Substitutions in an antibody Fv directed at a Streptomyces Ig-like domain-containing protein

The starting design was an antibody Fv, a pair of heavy-chain and light-chain variable domains, that could not be placed with confidence on its target, an Ig-like domain-containing protein from Streptomyces. All structures and binding effects described here were predicted by computation, and none was measured.

The target sequence, possibly a single domain of the protein, was: MHDPASPSSSSEPADGVSPQAPADVVEEVMAWYSRAILAERRAPHSDPERLEHLLARRQECVRDRARLEEADAEETARITASYAARLKELEATGP

The starting design was: VH: EVQLVQSGAEVKKPGSSVKVSCKASGGTFSKYIISWVRQAPGQGLEWMGGIIIILDIANYAQKFQGRVTITADESTSTAYMELSSLRSEDTAVYYCARGDPTFVSPGDYYDSWGQGTLVTVSS VL: NFMLTQPHSVSESPGKTVTISCTRSSGSIGNDEVYWYQQRPGSAPTTVIYYDNKRPSGVPDRFSGSIDSSSNSASLTISGLKTEDEADYYCQSGDFSTDTAVFGGGTKLTVL

Modelled complex:
Amino acid sequence: MHDPASPSSSSEPADGVSPQAPADVVEEVMAWYSRAILAERRAPHSDPERLEHLLARRQECVRDRARLEEADAEETARITASYAARLKELEATGP
Amino acid sequence: EVQLVQSGAEVKKPGSSVKVSCKASGGTFSKYIISWVRQAPGQGLEWMGGIIIILDIANYAQKFQGRVTITADESTSTAYMELSSLRSEDTAVYYCARGDPTFVSPGDYYDSWGQGTLVTVSS
Amino acid sequence: NFMLTQPHSVSESPGKTVTISCTRSSGSIGNDEVYWYQQRPGSAPTTVIYYDNKRPSGVPDRFSGSIDSSSNSASLTISGLKTEDEADYYCQSGDFSTDTAVFGGGTKLTVL
Repeated sequence: MHDPASPSSSSEPADGVSPQAPADVVEEVMAWYSRAILAERRAPHSDPERLEHLLARRQECVRDRARLEEADAEETARITASYAARLKELEATGP
Repeated sequence: EVQLVQSGAEVKKPGSSVKVSCKASGGTFSKYIISWVRQAPGQGLEWMGGIIIILDIANYAQKFQGRVTITADESTSTAYMELSSLRSEDTAVYYCARGDPTFVSPGDYYDSWGQGTLVTVSS
Repeated sequence: NFMLTQPHSVSESPGKTVTISCTRSSGSIGNDEVYWYQQRPGSAPTTVIYYDNKRPSGVPDRFSGSIDSSSNSASLTISGLKTEDEADYYCQSGDFSTDTAVFGGGTKLTVL
């Protein structure tokens, strides 16, 4: 089972709180990479290897956002969970 | 040196479609983003959409969603913009524009512009 | 999505300095880079500023760009105005959350 064993996953559909729409979490990760790219472009001595890495990661986000438009519920949940975890990791590390 | 050469002017009837081409020279075509920007007579620049060529993913301004299709053909280094259900308000000069190859968004700046293609929609 | 607002027109005498503003309606101006284009009548636009304040090769250093977070705006400043600077000027920014672009309404610069 890939689902986190969360007790709340079965109990609160009527709460009406969607913690994030699937595209929103992908867009938050995209925003983090976009800010990192901006910081790197603005730096006095930009690192071309880091810039290339950041651009590639952002391109993955663009591709995955497009995939969400055609994804079924299971694939949507997988992408959303993956991006939520990545966002937490990126915010802990900083740009 | 990068050059973007667009197809010639067109006169179209309302309700028809137009497909404008934009042939790029210089650089590796697939690394670029091509955007389309139009300008009605006496008006400002209006972004229509753009394509991330290597991903084959196009994004469109909401105003044009459903009427515009942007594509690219890597074998001929040519991007295309097709606008359907033409109205008189679609009379404009249509520009293609290209950004630096390190860019990944159609919202990045454009370092090269095509010469423009006048599309006139009249009955 | 956001809008970019420019004055409709500005004018100034040769040799003087003009500043054209570009105000962002929502979200911080610093969230996305700002670009500036010059368009002379009958011609395609050309880029005069990218990355907020950088000049492409061949653009004179009397063209400069700046960002002001307190007014949530960008500015194009042209010093030592010449008659050939008479043109329309557009700011443009991306919306990286949607991979779209936004143009300002344009500013007609008249050099009197």

Residues were numbered sequentially along each chain, without an antibody numbering scheme. Each mutant was made from, and compared with, the best design up to that point, called the baseline.

Light-chain Asn31Gly + Tyr51Phe was predicted to be neutral. In the mutant, Gly31 in the CDR-L1 loop grazed target Leu38, and Phe51 in CDR-L2 lay against target Arg41, as aromatic rings often do with arginine. The uncertain starting pose offered no contacts for comparison, and the pair was not kept.

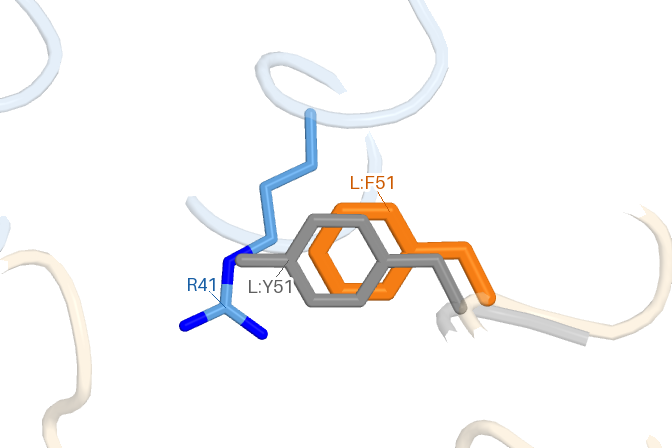
Light-chain Tyr51Phe beside target Arg41, with the old side chain in gray, the new one in orange and the target residue in blue. Each close-up shows one of several predicted models, with close polar atoms joined by dashes; the description keeps to bonds found in a majority of the models.

Light-chain Tyr51Arg was expected neither to help nor to hurt. It exchanged an aromatic ring in CDR-L2 for a flexible, positively charged side chain. Neither version had a reliable pose to interpret, and the tyrosine stayed.

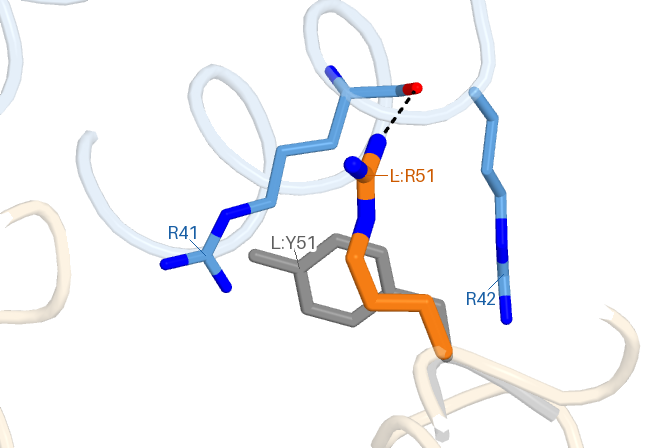
Light-chain Tyr51Arg with target Arg41 and Arg42.

Heavy-chain Val104Ile + light-chain Asp52Ile was predicted to be deleterious. The first substitution enlarged a hydrophobic side chain in CDR-H3, while the second replaced a CDR-L2 carboxylate with hydrocarbon. Placement remained uncertain, and this mutant alone could not show which change was responsible. Both were discarded.

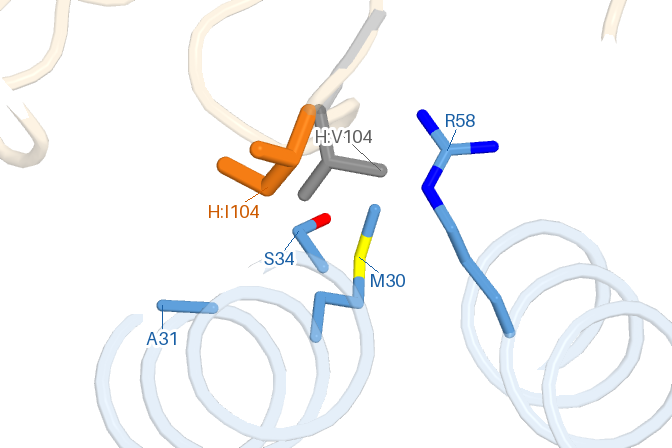
Heavy-chain Val104Ile with target Met30, Ala31, Ser34 and Arg58, the old binder laid onto the new pose.

On its own, light-chain Asp52Ser was expected to hurt. No dependable contacts were available before or after. Because serine is small and polar but uncharged, the result suggested that the negative charge mattered at this position, a reading also consistent with the isoleucine mutant. Asp52 was retained.

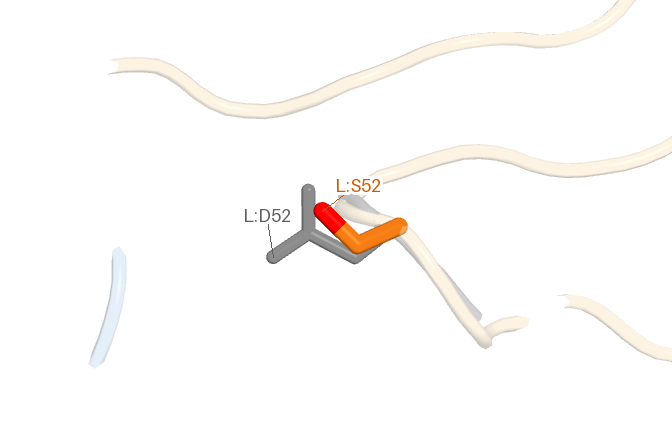
Light-chain Asp52Ser, the old binder laid onto the new pose, with no target residue near enough to draw.

The CDR-L3 substitution light-chain Phe96His was predicted to be harmless. Histidine preserved a flat ring while making it smaller and more polar, but the Fv still lacked a well-defined position on the target, and the baseline did not change.

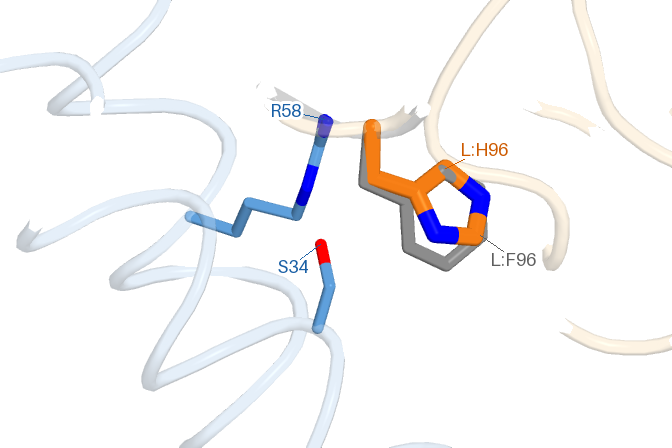
Light-chain Phe96His with target Ser34 and Arg58, the old binder superimposed on the new pose.

Light-chain Asp99Gly, in the same loop, was predicted to be neutral. The aspartate had no reliable placement, and the glycine made no persistent contact with the target. Unlike light-chain Asp52, this acid appeared dispensable in the starting design, although its removal brought no advantage and was not adopted.

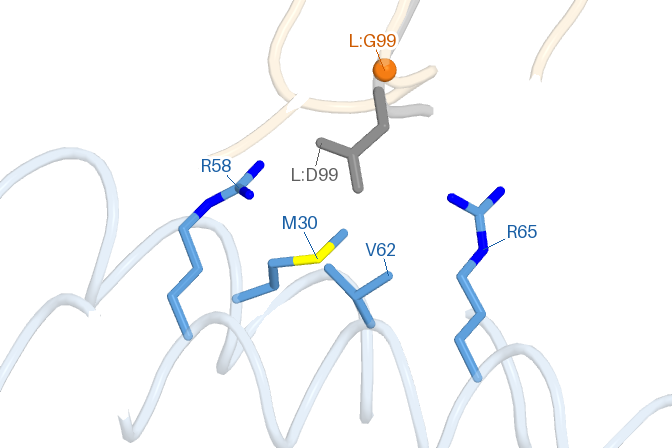
Light-chain Asp99Gly with target Met30, Arg58, Val62 and Arg65.

Light-chain Gly30Glu was expected to help. Whereas the glycine version could not be placed reliably, Glu30 in CDR-L1 formed a backbone hydrogen bond with target Arg42. Replacing glycine may have restrained the loop, and a negative charge near an arginine may have added attraction, but these explanations could not be separated. The mutant became the baseline.

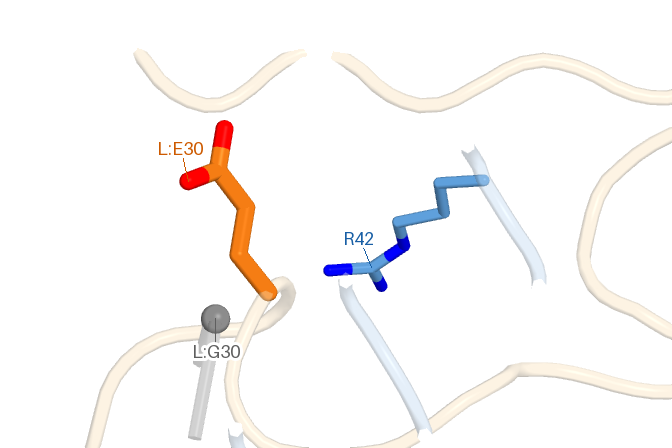
Light-chain Gly30Glu beside target Arg42.

Together, light-chain Phe96Met + Asp99Pro were predicted to be neutral. Methionine reproduced the phenylalanine's packing against target Ser34 and Leu38 and its backbone hydrogen bond with target Arg58. Proline gave up the aspartate's salt bridges to target Arg58 and Arg65, and only brushed the latter. Elsewhere, heavy-chain Val104 lost its packing against target Leu55, and heavy-chain Asp108 its salt bridge to target Arg41. The contacts did not explain why these losses were tolerated, and the pair was not carried forward.

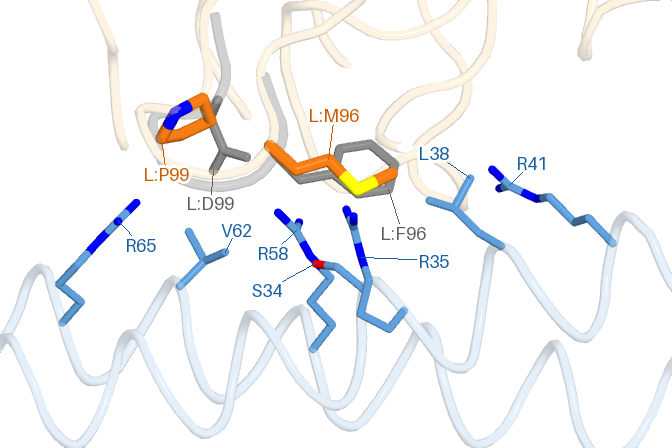
Light-chain Phe96Met + Asp99Pro with target residues including Ser34, Leu38, Arg58 and Arg65.

Heavy-chain Phe103Ala was predicted to be strongly beneficial. This CDR-H3 residue made only glancing contact with target Arg41, whether as phenylalanine or as alanine, so direct contacts did not account for the gain. One possibility was that a bulky ring with little to rest against had hindered the loop from settling on the target. Ala103 joined light-chain Glu30 in the baseline.

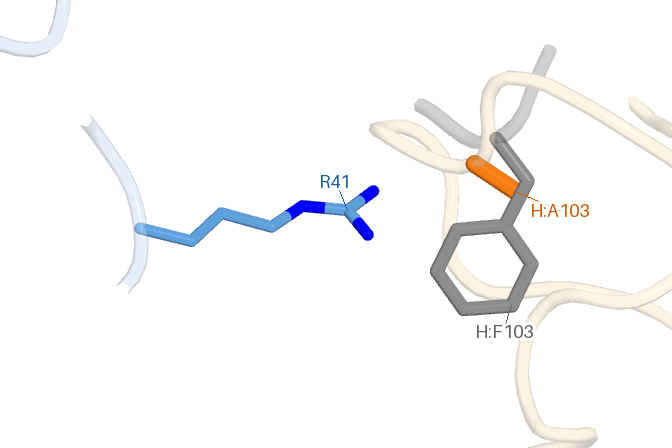
Heavy-chain Phe103Ala beside target Arg41.

Light-chain Asn31Ile was predicted to be harmful. Both residues merely skimmed target Leu38, leaving no change in contacts to explain the result. A branched hydrophobic side chain may have suited this part of CDR-L1 less well than asparagine or glycine, while gaining no packing in return. The substitution was rejected.

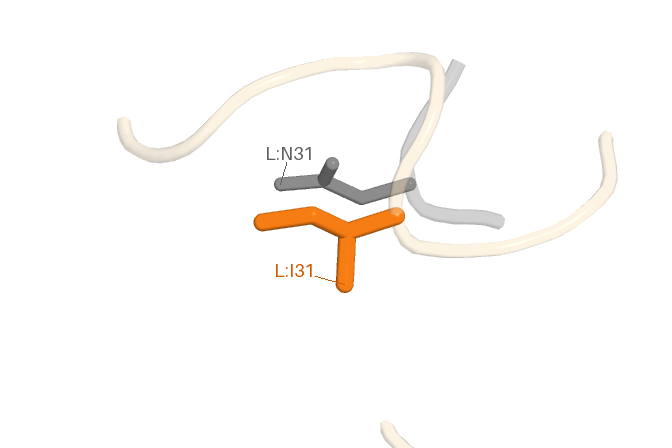
Light-chain Asn31Ile, with no target residue close enough to be shown.

Light-chain Tyr51Asn was expected to make little difference. The tyrosine had rested against target Arg41, which the shorter asparagine scarcely reached, while light-chain Phe96 gained packing against target Leu38. Either the ring contributed little or the gain elsewhere offset its loss. The baseline kept Tyr51.

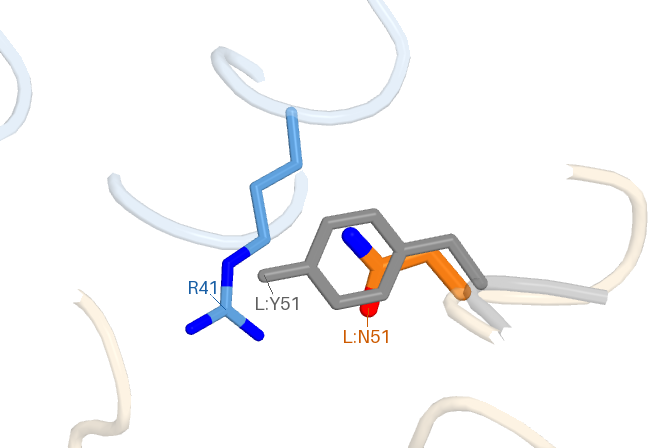
Light-chain Tyr51Asn beside target Arg41.

For heavy-chain Thr102Trp + light-chain Ser97Asp, the effect was predicted to be neutral. Thr102 in CDR-H3 had lightly touched target Arg41 and Leu55, whereas tryptophan made a backbone hydrogen bond with Arg41 and leaned on target Glu52. In CDR-L3, Asp97 kept the serine's marginal contact with target Arg65 and also grazed target Met30. The added contacts brought no evident advantage, and neither substitution was kept.

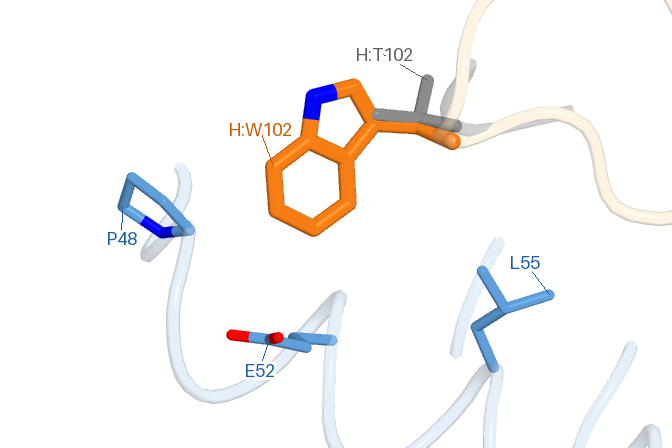
Heavy-chain Thr102Trp with target Pro48, Glu52 and Leu55.

Heavy-chain Asp108Glu was predicted to be harmless. The longer acid maintained the salt bridge from CDR-H3 to target Arg41, suggesting some latitude in reach. Light-chain Phe96 gained packing against target Leu38 and Arg58, while heavy-chain Val104 lost its backbone hydrogen bond with that same Arg58. The baseline was unchanged.

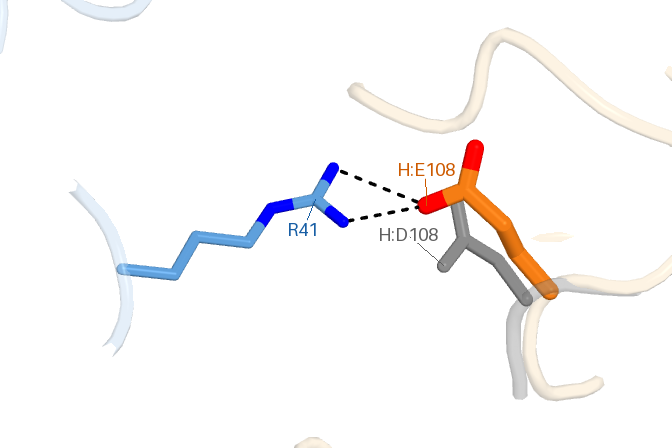
Heavy-chain Asp108Glu beside target Arg41.

The CDR-H3 pair heavy-chain Thr102Glu + Val104Ala was predicted to be helpful. Glu102 turned the threonine's faint contacts into a backbone hydrogen bond with target Arg41 and packing against target Leu55. Ala104 surrendered the valine's packing against target Ile37, Leu55 and Arg58 but kept the backbone hydrogen bond with Arg58, and light-chain Phe96 came to rest against target Leu38 and Arg58. An added acid plausibly suited this arginine-rich surface, and a smaller residue may have eased the fit, but neither substitution was tested alone. Both entered the baseline.

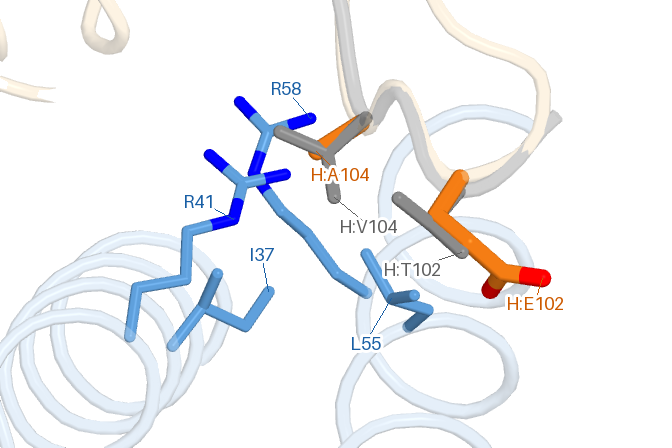
Heavy-chain Thr102Glu + Val104Ala with target Ile37, Arg41, Leu55 and Arg58.

Light-chain Asn31Trp + Lys54Glu was expected to hurt. Despite its size, tryptophan touched target Leu38 as marginally as asparagine had. In CDR-L2, the lysine's slight contact with target Arg41 gave way to a glutamate with no lasting partner, and light-chain Phe96 lost its packing against target Leu38. Unhelpful hydrophobic bulk at light-chain position 31 would agree with the isoleucine result, although the glutamate could also have contributed. The pair was dropped.

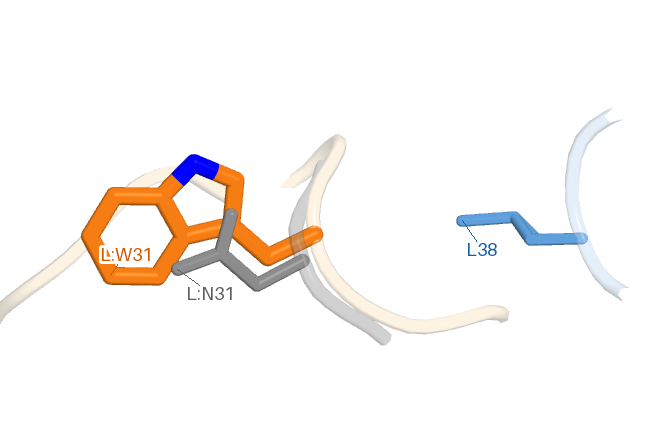
Light-chain Asn31Trp beside target Leu38.

The charge reversal light-chain Asp99Arg was predicted to be deleterious. The aspartate's salt bridges to target Arg58 and Arg65 were replaced by a bridge to target Glu27, and the Fv shifted. Heavy-chain Leu55 moved from target Gln59, Val62 and Arg63 to target Arg65 and Ala66, and heavy-chain Glu102 gained a backbone hydrogen bond with target Arg58. Since mutants with glycine or proline here had been tolerated, the penalty probably arose from bringing a large positive side chain toward the target's arginines, more than from losing the acid. Asp99 stayed.

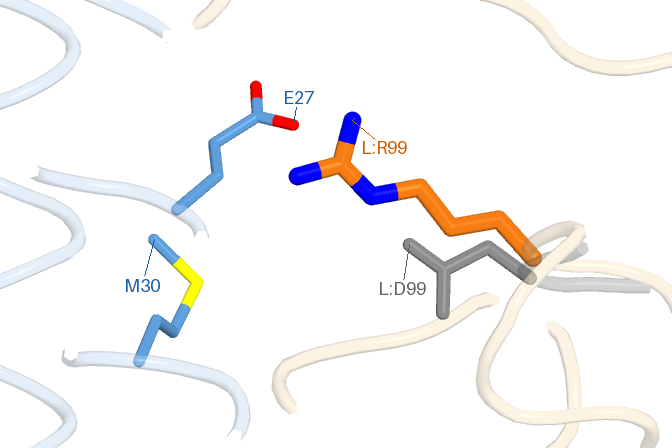
Light-chain Asp99Arg with target Glu27 and Met30, the old binder laid onto the new pose.

Light-chain Glu33Asp was predicted to be neutral. The shorter CDR-L1 acid still lay against target Leu38 and paired with target Arg41, and it added a salt bridge to target Arg42. Either carboxylate appeared adequate, with no evident benefit from the extra bridge, so Glu33 remained.

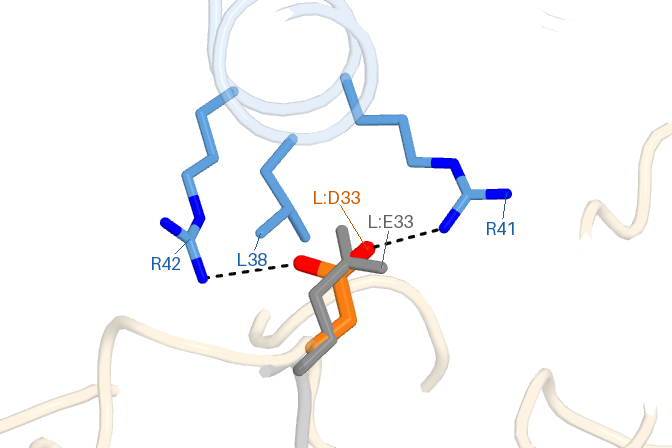
Light-chain Glu33Asp with target Leu38, Arg41 and Arg42.

The best design overall carried light-chain Gly30Glu and heavy-chain Thr102Glu + Phe103Ala + Val104Ala. Relative to the start, this combination was predicted to be strongly beneficial, and its interface was modelled with confidence.

Its sequence was: VH: EVQLVQSGAEVKKPGSSVKVSCKASGGTFSKYIISWVRQAPGQGLEWMGGIIIILDIANYAQKFQGRVTITADESTSTAYMELSSLRSEDTAVYYCARGDPEAASPGDYYDSWGQGTLVTVSS VL: NFMLTQPHSVSESPGKTVTISCTRSSGSIENDEVYWYQQRPGSAPTTVIYYDNKRPSGVPDRFSGSIDSSSNSASLTISGLKTEDEADYYCQSGDFSTDTAVFGGGTKLTVL

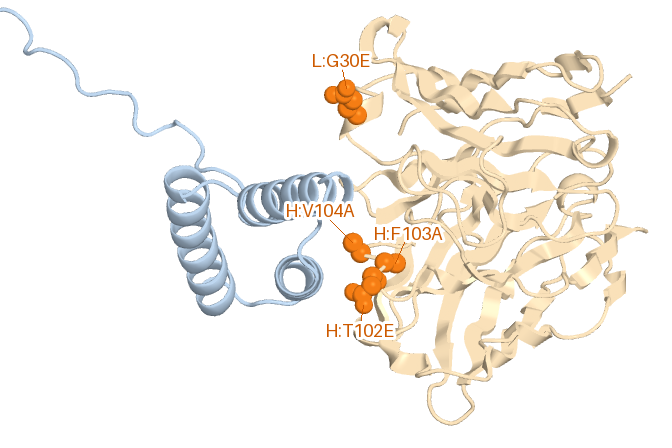
The whole final complex, with the target in pale blue, the binder in pale orange and the side chains that differ from the start as orange spheres.

Taken together, the predictions favored a binder that met this helical, arginine-rich surface with well-placed acids. Heavy-chain Asp108 and light-chain Glu33 paired with target Arg41, and either acid served at each position. Light-chain Asp52 paired with target Arg42, which may explain why mutants lacking it fared worse, while light-chain Asp99 made more dispensable bridges to target Arg58 and Arg65. Glutamate was favored at light-chain position 30 and, in company with Ala104, at heavy-chain position 102, where backbone hydrogen bonds formed with target Arg42 and Arg41, respectively. Alanine was strongly preferred to phenylalanine at heavy-chain position 103.

Hydrophobic packing completed the modelled interface. Heavy-chain Leu55 and Ile57 in CDR-H2, neither of which was varied, covered the patch around target Val62. Light-chain Phe96 lay against target Ser34, Leu38 and Arg58, with methionine tolerated in a paired mutant, and light-chain Tyr51 rested on target Arg41 but accepted varied replacements. The predictions argued against hydrophobic bulk at light-chain position 31, removal of the acid at light-chain position 52 and arginine at light-chain position 99, and they gave no general reward for simply adding acids or contacts.